# Nanobody edits against a bacterial GNAT family N-acetyltransferase

The nanobody covers a stretch of β-strands and neighbouring loops on its target, a bacterial GNAT family N-acetyltransferase. This surface mixes aromatic and aliphatic side chains with charged ones.

Target sequence: MVENFQSLSAFERDMAEHGYEYWFVMADGEDGQPQVVGYTGGHEEPETNRFFISKIYLLAQHRGRGFARQVVEFYDRLCRERGLGAMYLTVNKHNELGVRAYKGTGFAVIDAVETDIGEGFIMDDYVMERPAGLRA

Starting nanobody: QVQLQESGGGLVQAGGSLRLSCAVSGIAVSNFDLYWYRQAPGKQRELVAIIIDDGITYYADSAKGRFTISRDNTKNTVYLQMDNLKPEDTAVYYCNAVLKDFEYWGQGTQVTVSS

In silico complex, binder last:
Amino acid sequence: MVENFQSLSAFERDMAEHGYEYWFVMADGEDGQPQVVGYTGGHEEPETNRFFISKIYLLAQHRGRGFARQVVEFYDRLCRERGLGAMYLTVNKHNELGVRAYKGTGFAVIDAVETDIGEGFIMDDYVMERPAGLRA
Amino acid sequence: QVQLQESGGGLVQAGGSLRLSCAVSGIAVSNFDLYWYRQAPGKQRELVAIIIDDGITYYADSAKGRFTISRDNTKNTVYLQMDNLKPEDTAVYYCNAVLKDFEYWGQGTQVTVSS
């Protein structure tokens, strides 16, 4: 598997009337050809001067390769370039590895929510937030 | 209990069309990002198409211009329209639904394209 980080993608930004933006997460394949290893997206939230990360998804065969941290670093650059003060996301409370990984990149739990996602299935999440430009 | 059930596969001559369906129960597809993958004998599973929850789509190069992913939220079903089929499209096709760390797969449906 390729260890080089490369995140380069854009969905059609003009197709998202609600201001959503999406990117493919790209990595070099074994033959040097770019391959999609995931996608991510969200939107600006002007009222709170934040970026909401609505999706960070890595294709099943590419998980565990440090790409999630690189996606967070991408959003940190995006926030700094646009003057946004923070980014935030939601993560299932029972995804202990995910919660720990986000804390390791500078996110902190700031709230909790429940969402009915159909047929009585409840998504029970932490809301996690990370300041832009966070330094050690 | 969440189930994804693919159907619509079968044998078709090259140049023909098939419409795959993925009936979903236990979750609302409107909340999930939805995928079609395929796996040909002896090959790795490859992405075919994505439709995310606001209707934005992506297609692998092998599918662009020939395949169309769609969904019907009222029927809780995901579709893959496959036109101008080629022998190289022969594979088991899988639907996949993802929301955060929830991920569900169907069992697959065989598509066979004869020359």

Numbering runs sequentially along each chain and follows no antibody scheme. All structures and binding changes here come from a computational model, not from measurement.

## 1. D33G

D33, in the binder's CDR1, hydrogen-bonds to target Y39 and forms a salt bridge with target K55. With glycine here, the mutant scores below the starting design. It has no reliable modelled pose, but removing the carboxylate plausibly costs those polar contacts.

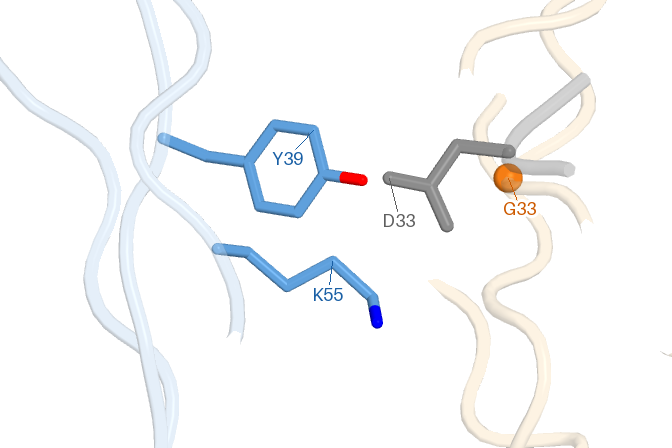
Binder edit D33G near target Y39 and K55, with the old side chain gray, the new one orange and target residues blue. The close-ups each come from a single predicted structure, whose polar contacts are dashed; the text counts only contacts that most of the models share.

## 2. I50Q

This edit puts glutamine in place of CDR2 residue I50, which only grazes target F24 and Y39. Predicted binding is far weaker. The model cannot place the mutant with confidence, and such light contacts do not explain so large a drop.

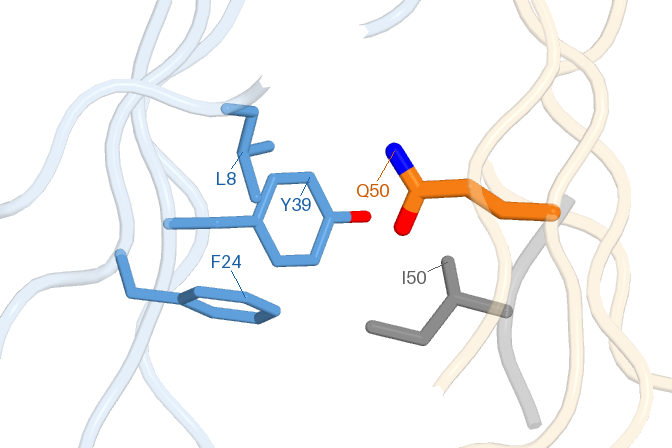
Binder edit I50Q with target L8, F24 and Y39.

## 3. I52V

Valine shortens the binder's I52, a CDR2 residue resting against target Y22, Y39 and K55. The mutant scores about level with the starting design, which remains the running best. V52 keeps only Y39, while new contacts elsewhere, including a salt bridge from binder K100 to target D125, may offset the losses.

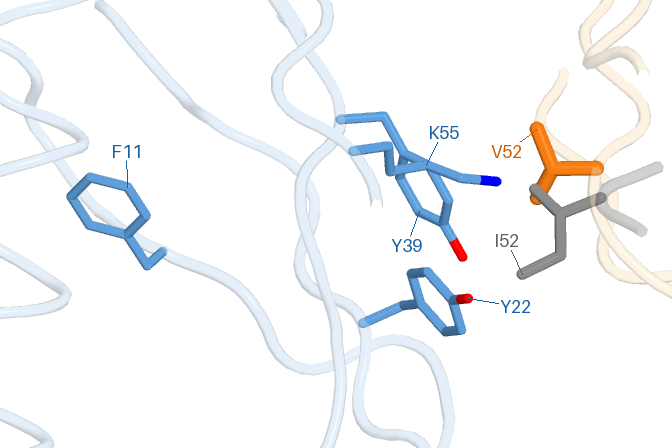
Binder edit I52V with target F11, Y22, Y39 and K55.

## 4. I52L

Leucine changes the branching of the same side chain that meets target Y22, Y39 and K55. Predicted binding is essentially unchanged, and the edit is not kept. Like valine, L52 touches only Y39, suggesting that an aliphatic contact there is enough and its exact shape matters little.

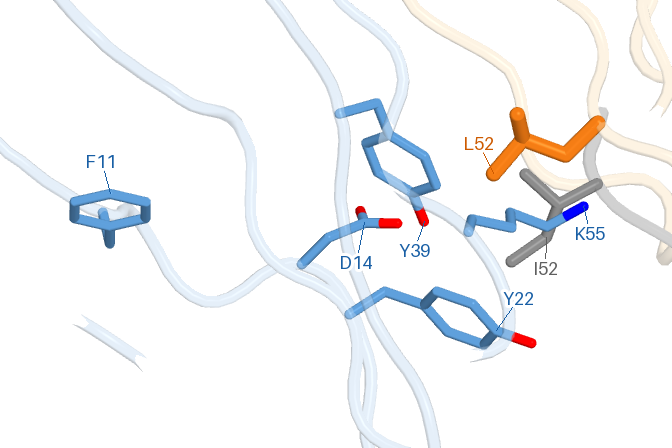
Binder edit I52L with target F11, D14, Y22, Y39 and K55.

## 5. F102Y

F102, in the binder's CDR3, lies against target F121 and M123, and tyrosine adds a hydroxyl to its ring. The mutant is predicted to bind far better and becomes the running best.

Y102 retains that packing, extends it to target N92 and D125, and hydrogen-bonds to D125 and the backbone of D124. Binder V2, I27 and F32 also gather on target F121, though some CDR1 contacts with target I117 are lost. The likely advantage is that the ring still covers hydrophobic surface while the hydroxyl finds polar partners just beyond it.

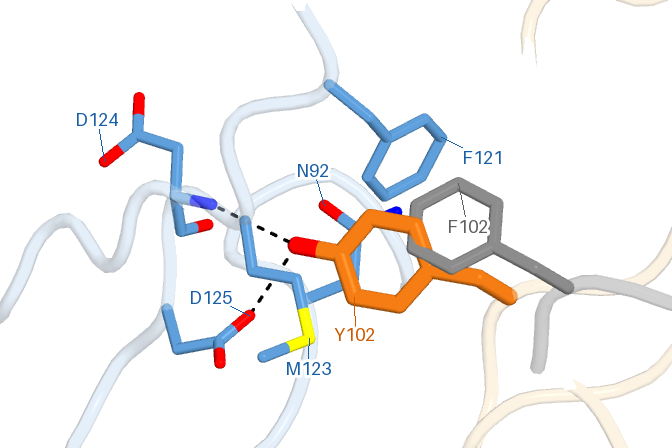
Binder edit F102Y with target N92, F121, M123, D124 and D125.

## 6. L99W

In the running best, CDR3 residue L99 sits on target M123. Replacing it with tryptophan gives a mutant that scores far below that design. W99 reaches target I117 as well as M123, but binder I27 and F32 lose target F121, and binder D33 loses its hydrogen bond to target Y39. The large ring may push CDR1 out of position.

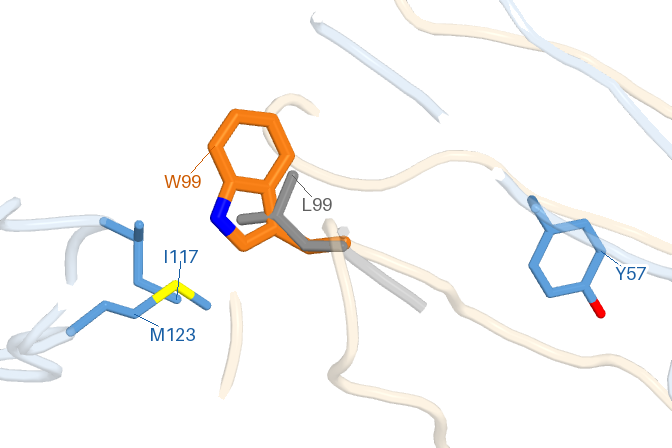
Binder edit L99W with target Y57, I117 and M123.

## 7. Y102R

Arginine replaces the binder's Y102, which packs against target N92, F121, M123 and D125 and hydrogen-bonds to D124 and D125. Predicted binding is much weaker. R102 keeps only M123 and forms no salt bridge with the nearby aspartates. A flexible, charged chain seems a poor substitute for a ring that holds a hydroxyl in place.

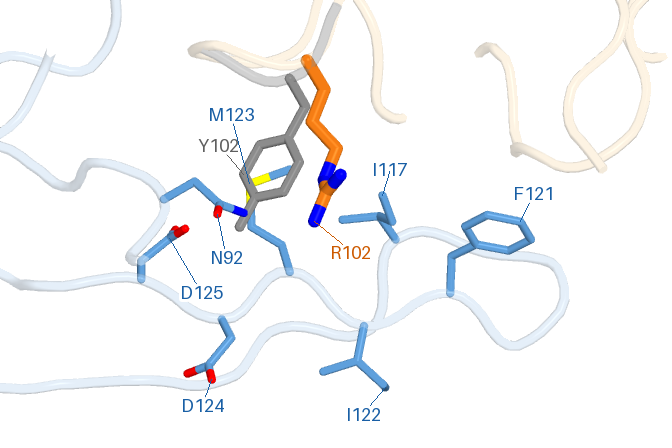
Binder edit Y102R with target N92, I117, F121, I122, M123, D124 and D125.

## 8. L99V

Here the binder's L99, which contacts target M123, becomes the shorter valine. The mutant is predicted to bind far worse, and its pose is uncertain. Taken with the tryptophan result, this suggests that the position needs something close to leucine's size and shape.

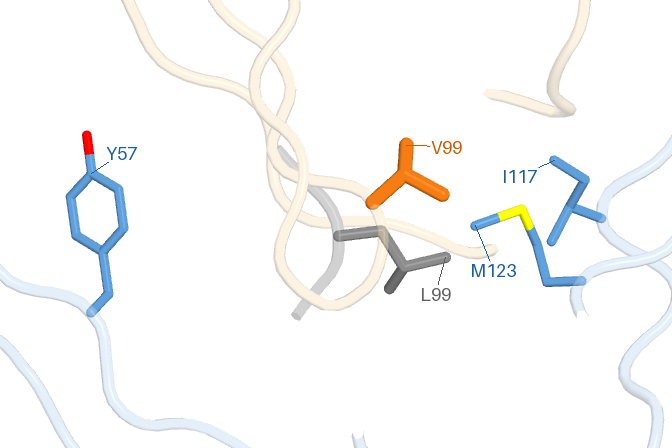
Binder edit L99V with target Y57, I117 and M123.

## 9. V98L

V98, in the binder's CDR3, leans on target Y57, and leucine lengthens it by one carbon. The mutant scores above the running best and takes its place, carrying V98L/F102Y forward.

L98 still meets Y57. Binder D33 now packs on that ring too, and binder K100 hydrogen-bonds to target T90, while binder F32 leaves target F121. The longer side chain may fill the space beside Y57 more snugly and help seat its neighbours.

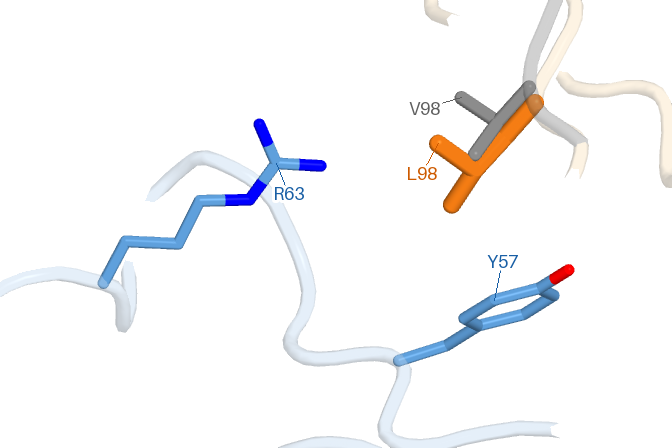
Binder edit V98L with target Y57 and R63.

## 10. L99W

Tryptophan again replaces binder L99 on target M123, this time next to L98. Predicted binding is far weaker than for the running best. W99 touches target I117 and M123 as before, but binder I27 and Y102 both lose target F121. In either background, the added bulk appears to disturb packing around F121.

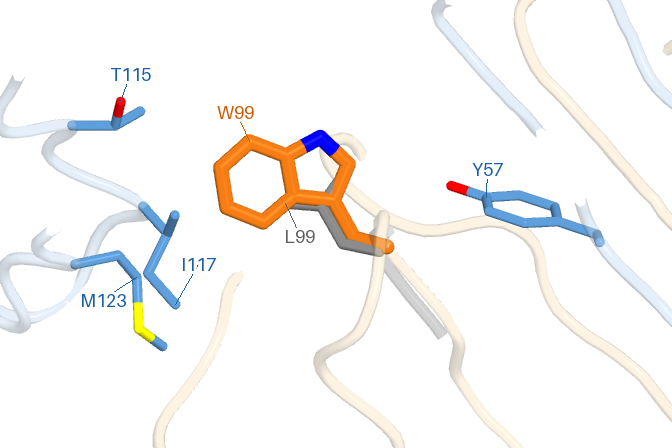
Binder edit L99W with target Y57, T115, I117 and M123.

## 11. Y102R

With L98 present, arginine takes the place of binder Y102, whose contacts span target N92, F121 and M123 through D125. This mutant scores far below the running best. Again R102 touches only M123, and binder I27 loses target F121. A new hydrogen bond from the backbone of binder G26 to target E119 apparently cannot make up for the missing tyrosine.

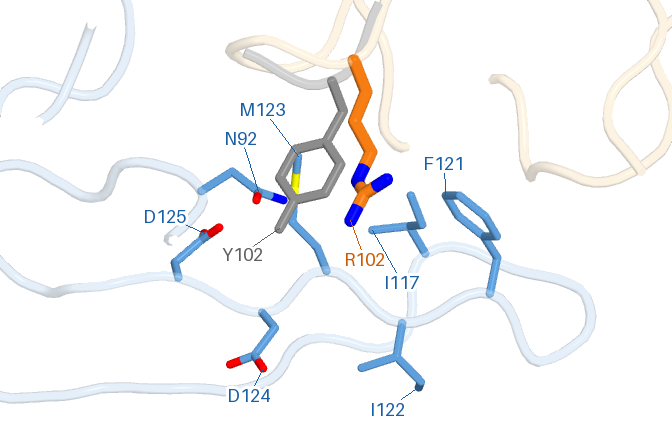
Binder edit Y102R with target N92, I117, F121, I122, M123, D124 and D125.

## 12. D101Y

CDR3 residue D101 nestles against target V91, N92 and N95, hydrogen-bonding to N95 and the backbone of N92. With tyrosine here, the nanobody is predicted to bind much worse. No dependable pose emerges, but a bulky ring is unlikely to reproduce the short aspartate's hydrogen bonds in this polar patch.

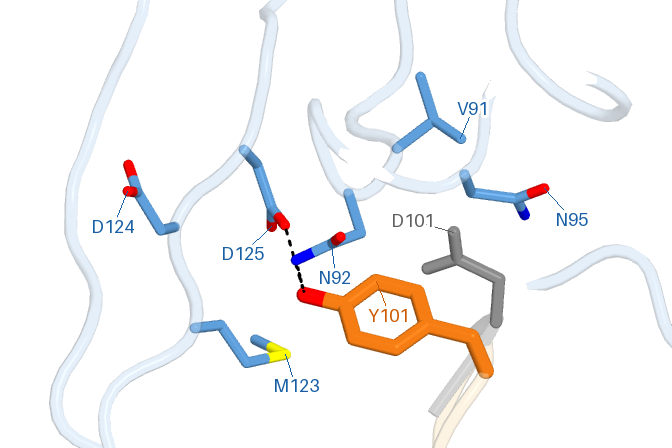
Binder edit D101Y with target V91, N92, N95, M123, D124 and D125.

## 13. D53W

Tryptophan replaces CDR2 residue D53, which pairs with target K55 in the starting design but has no consistent partner in the running best. Predicted binding is much weaker. W53 merely brushes target F11, D14 and K55, while binder D33 and K100 lose contacts with target Y57 and binder Y35 stops packing on target Y39. The ring seems to shift the interface while gaining little itself.

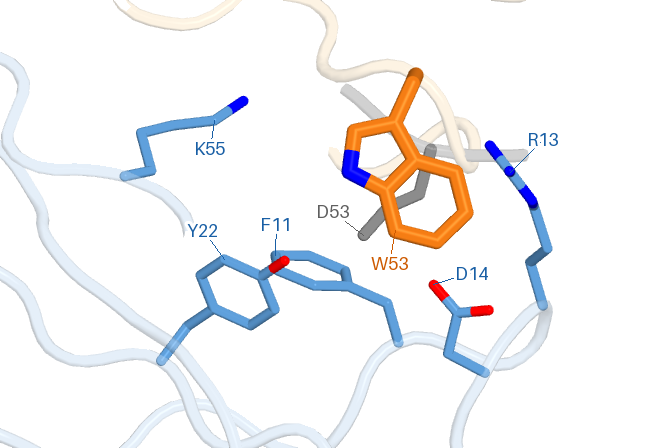
Binder edit D53W with target F11, R13, D14, Y22 and K55.

## 14. D33W

The binder's D33 now packs on target Y39 and Y57, besides its hydrogen bond to Y39 and salt bridge to target K55. The tryptophan mutant scores far below the running best.

W33 touches the same residues without the polar bonds, and binder Y35 loses its hold on Y39. Binder D53 picks up a salt bridge to K55, apparently to little benefit. Since glycine also scores below aspartate, the carboxylate probably matters more than bulk.

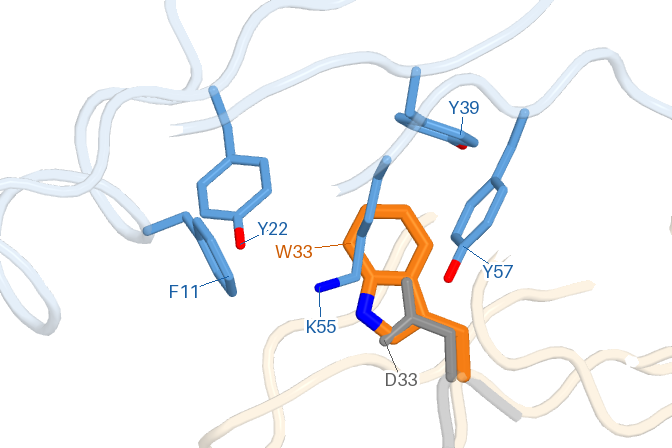
Binder edit D33W with target F11, Y22, Y39, K55 and Y57.

## 15. K100Y

This edit swaps tyrosine for CDR3 residue K100, which hydrogen-bonds to target T90, forms a salt bridge with target D125 and bonds to target Y57 through its own backbone. The mutant is predicted to bind far worse. Y100 instead lies against target F52, S54 and M123. That packing seems a poor trade for the lysine's charge pairing and hydrogen bonds.

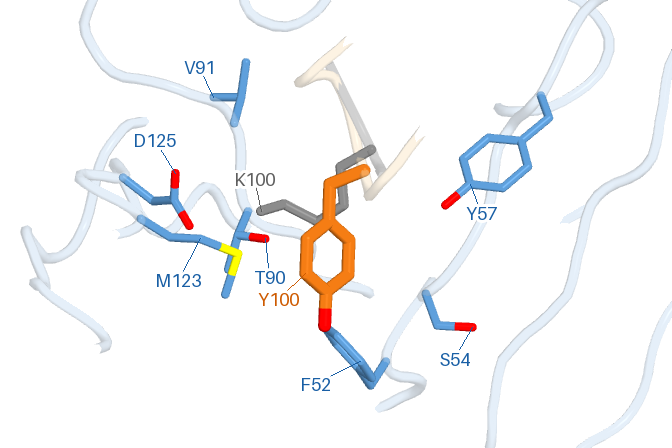
Binder edit K100Y with target F52, S54, Y57, T90, V91, M123 and D125.

## 16. Y102N

Asparagine replaces binder Y102, with its packing around target F121 and M123 and its hydrogen bonds to target D124 and D125. Predicted binding is far weaker. N102 touches only F121, which binder V2 and I27 no longer contact. Together with phenylalanine and arginine, this suggests that the site needs both an aromatic ring and a polar tip with tyrosine's reach.

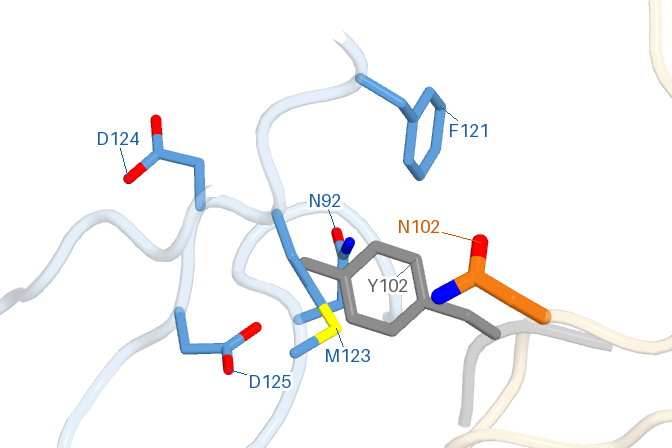
Binder edit Y102N with target N92, F121, M123, D124 and D125.

## The final design

The best design overall is V98L/F102Y. It is predicted to bind far better than the starting nanobody, and its interface is modelled with confidence.

Final sequence: QVQLQESGGGLVQAGGSLRLSCAVSGIAVSNFDLYWYRQAPGKQRELVAIIIDDGITYYADSAKGRFTISRDNTKNTVYLQMDNLKPEDTAVYYCNALLKDYEYWGQGTQVTVSS

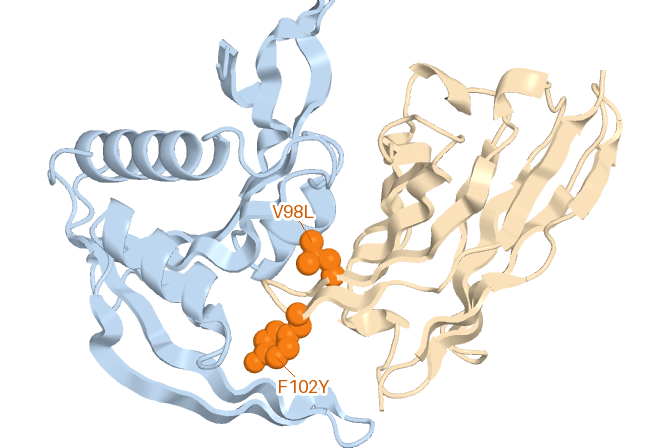
The whole final complex, with the target pale blue, the binder pale orange and the side chains that differ from the start as orange spheres.

## What this target wants from a binder

The predictions favor a closely fitted CDR3 at binder positions 98 to 102. Tyrosine at 102 gives the largest predicted gain, covering target F121 and M123 while hydrogen-bonding to D124 and D125. Leucine suits both 98, against target Y57, and 99, against target M123. Lysine at 100 serves target T90 and D125, and aspartate at 101 serves target N92 and N95.

Outside CDR3, the predictions favor aspartate at binder position 33, facing target Y39 and K55, and isoleucine over glutamine at 50. Position 52 accepts isoleucine, valine or leucine about equally.

They disfavor large aromatics at binder positions 33, 53, 99, 100 and 101, smaller residues at 33 and 99, and loss of the ring at 102. Extra packing is not predicted to pay when it displaces existing hydrogen bonds and salt bridges.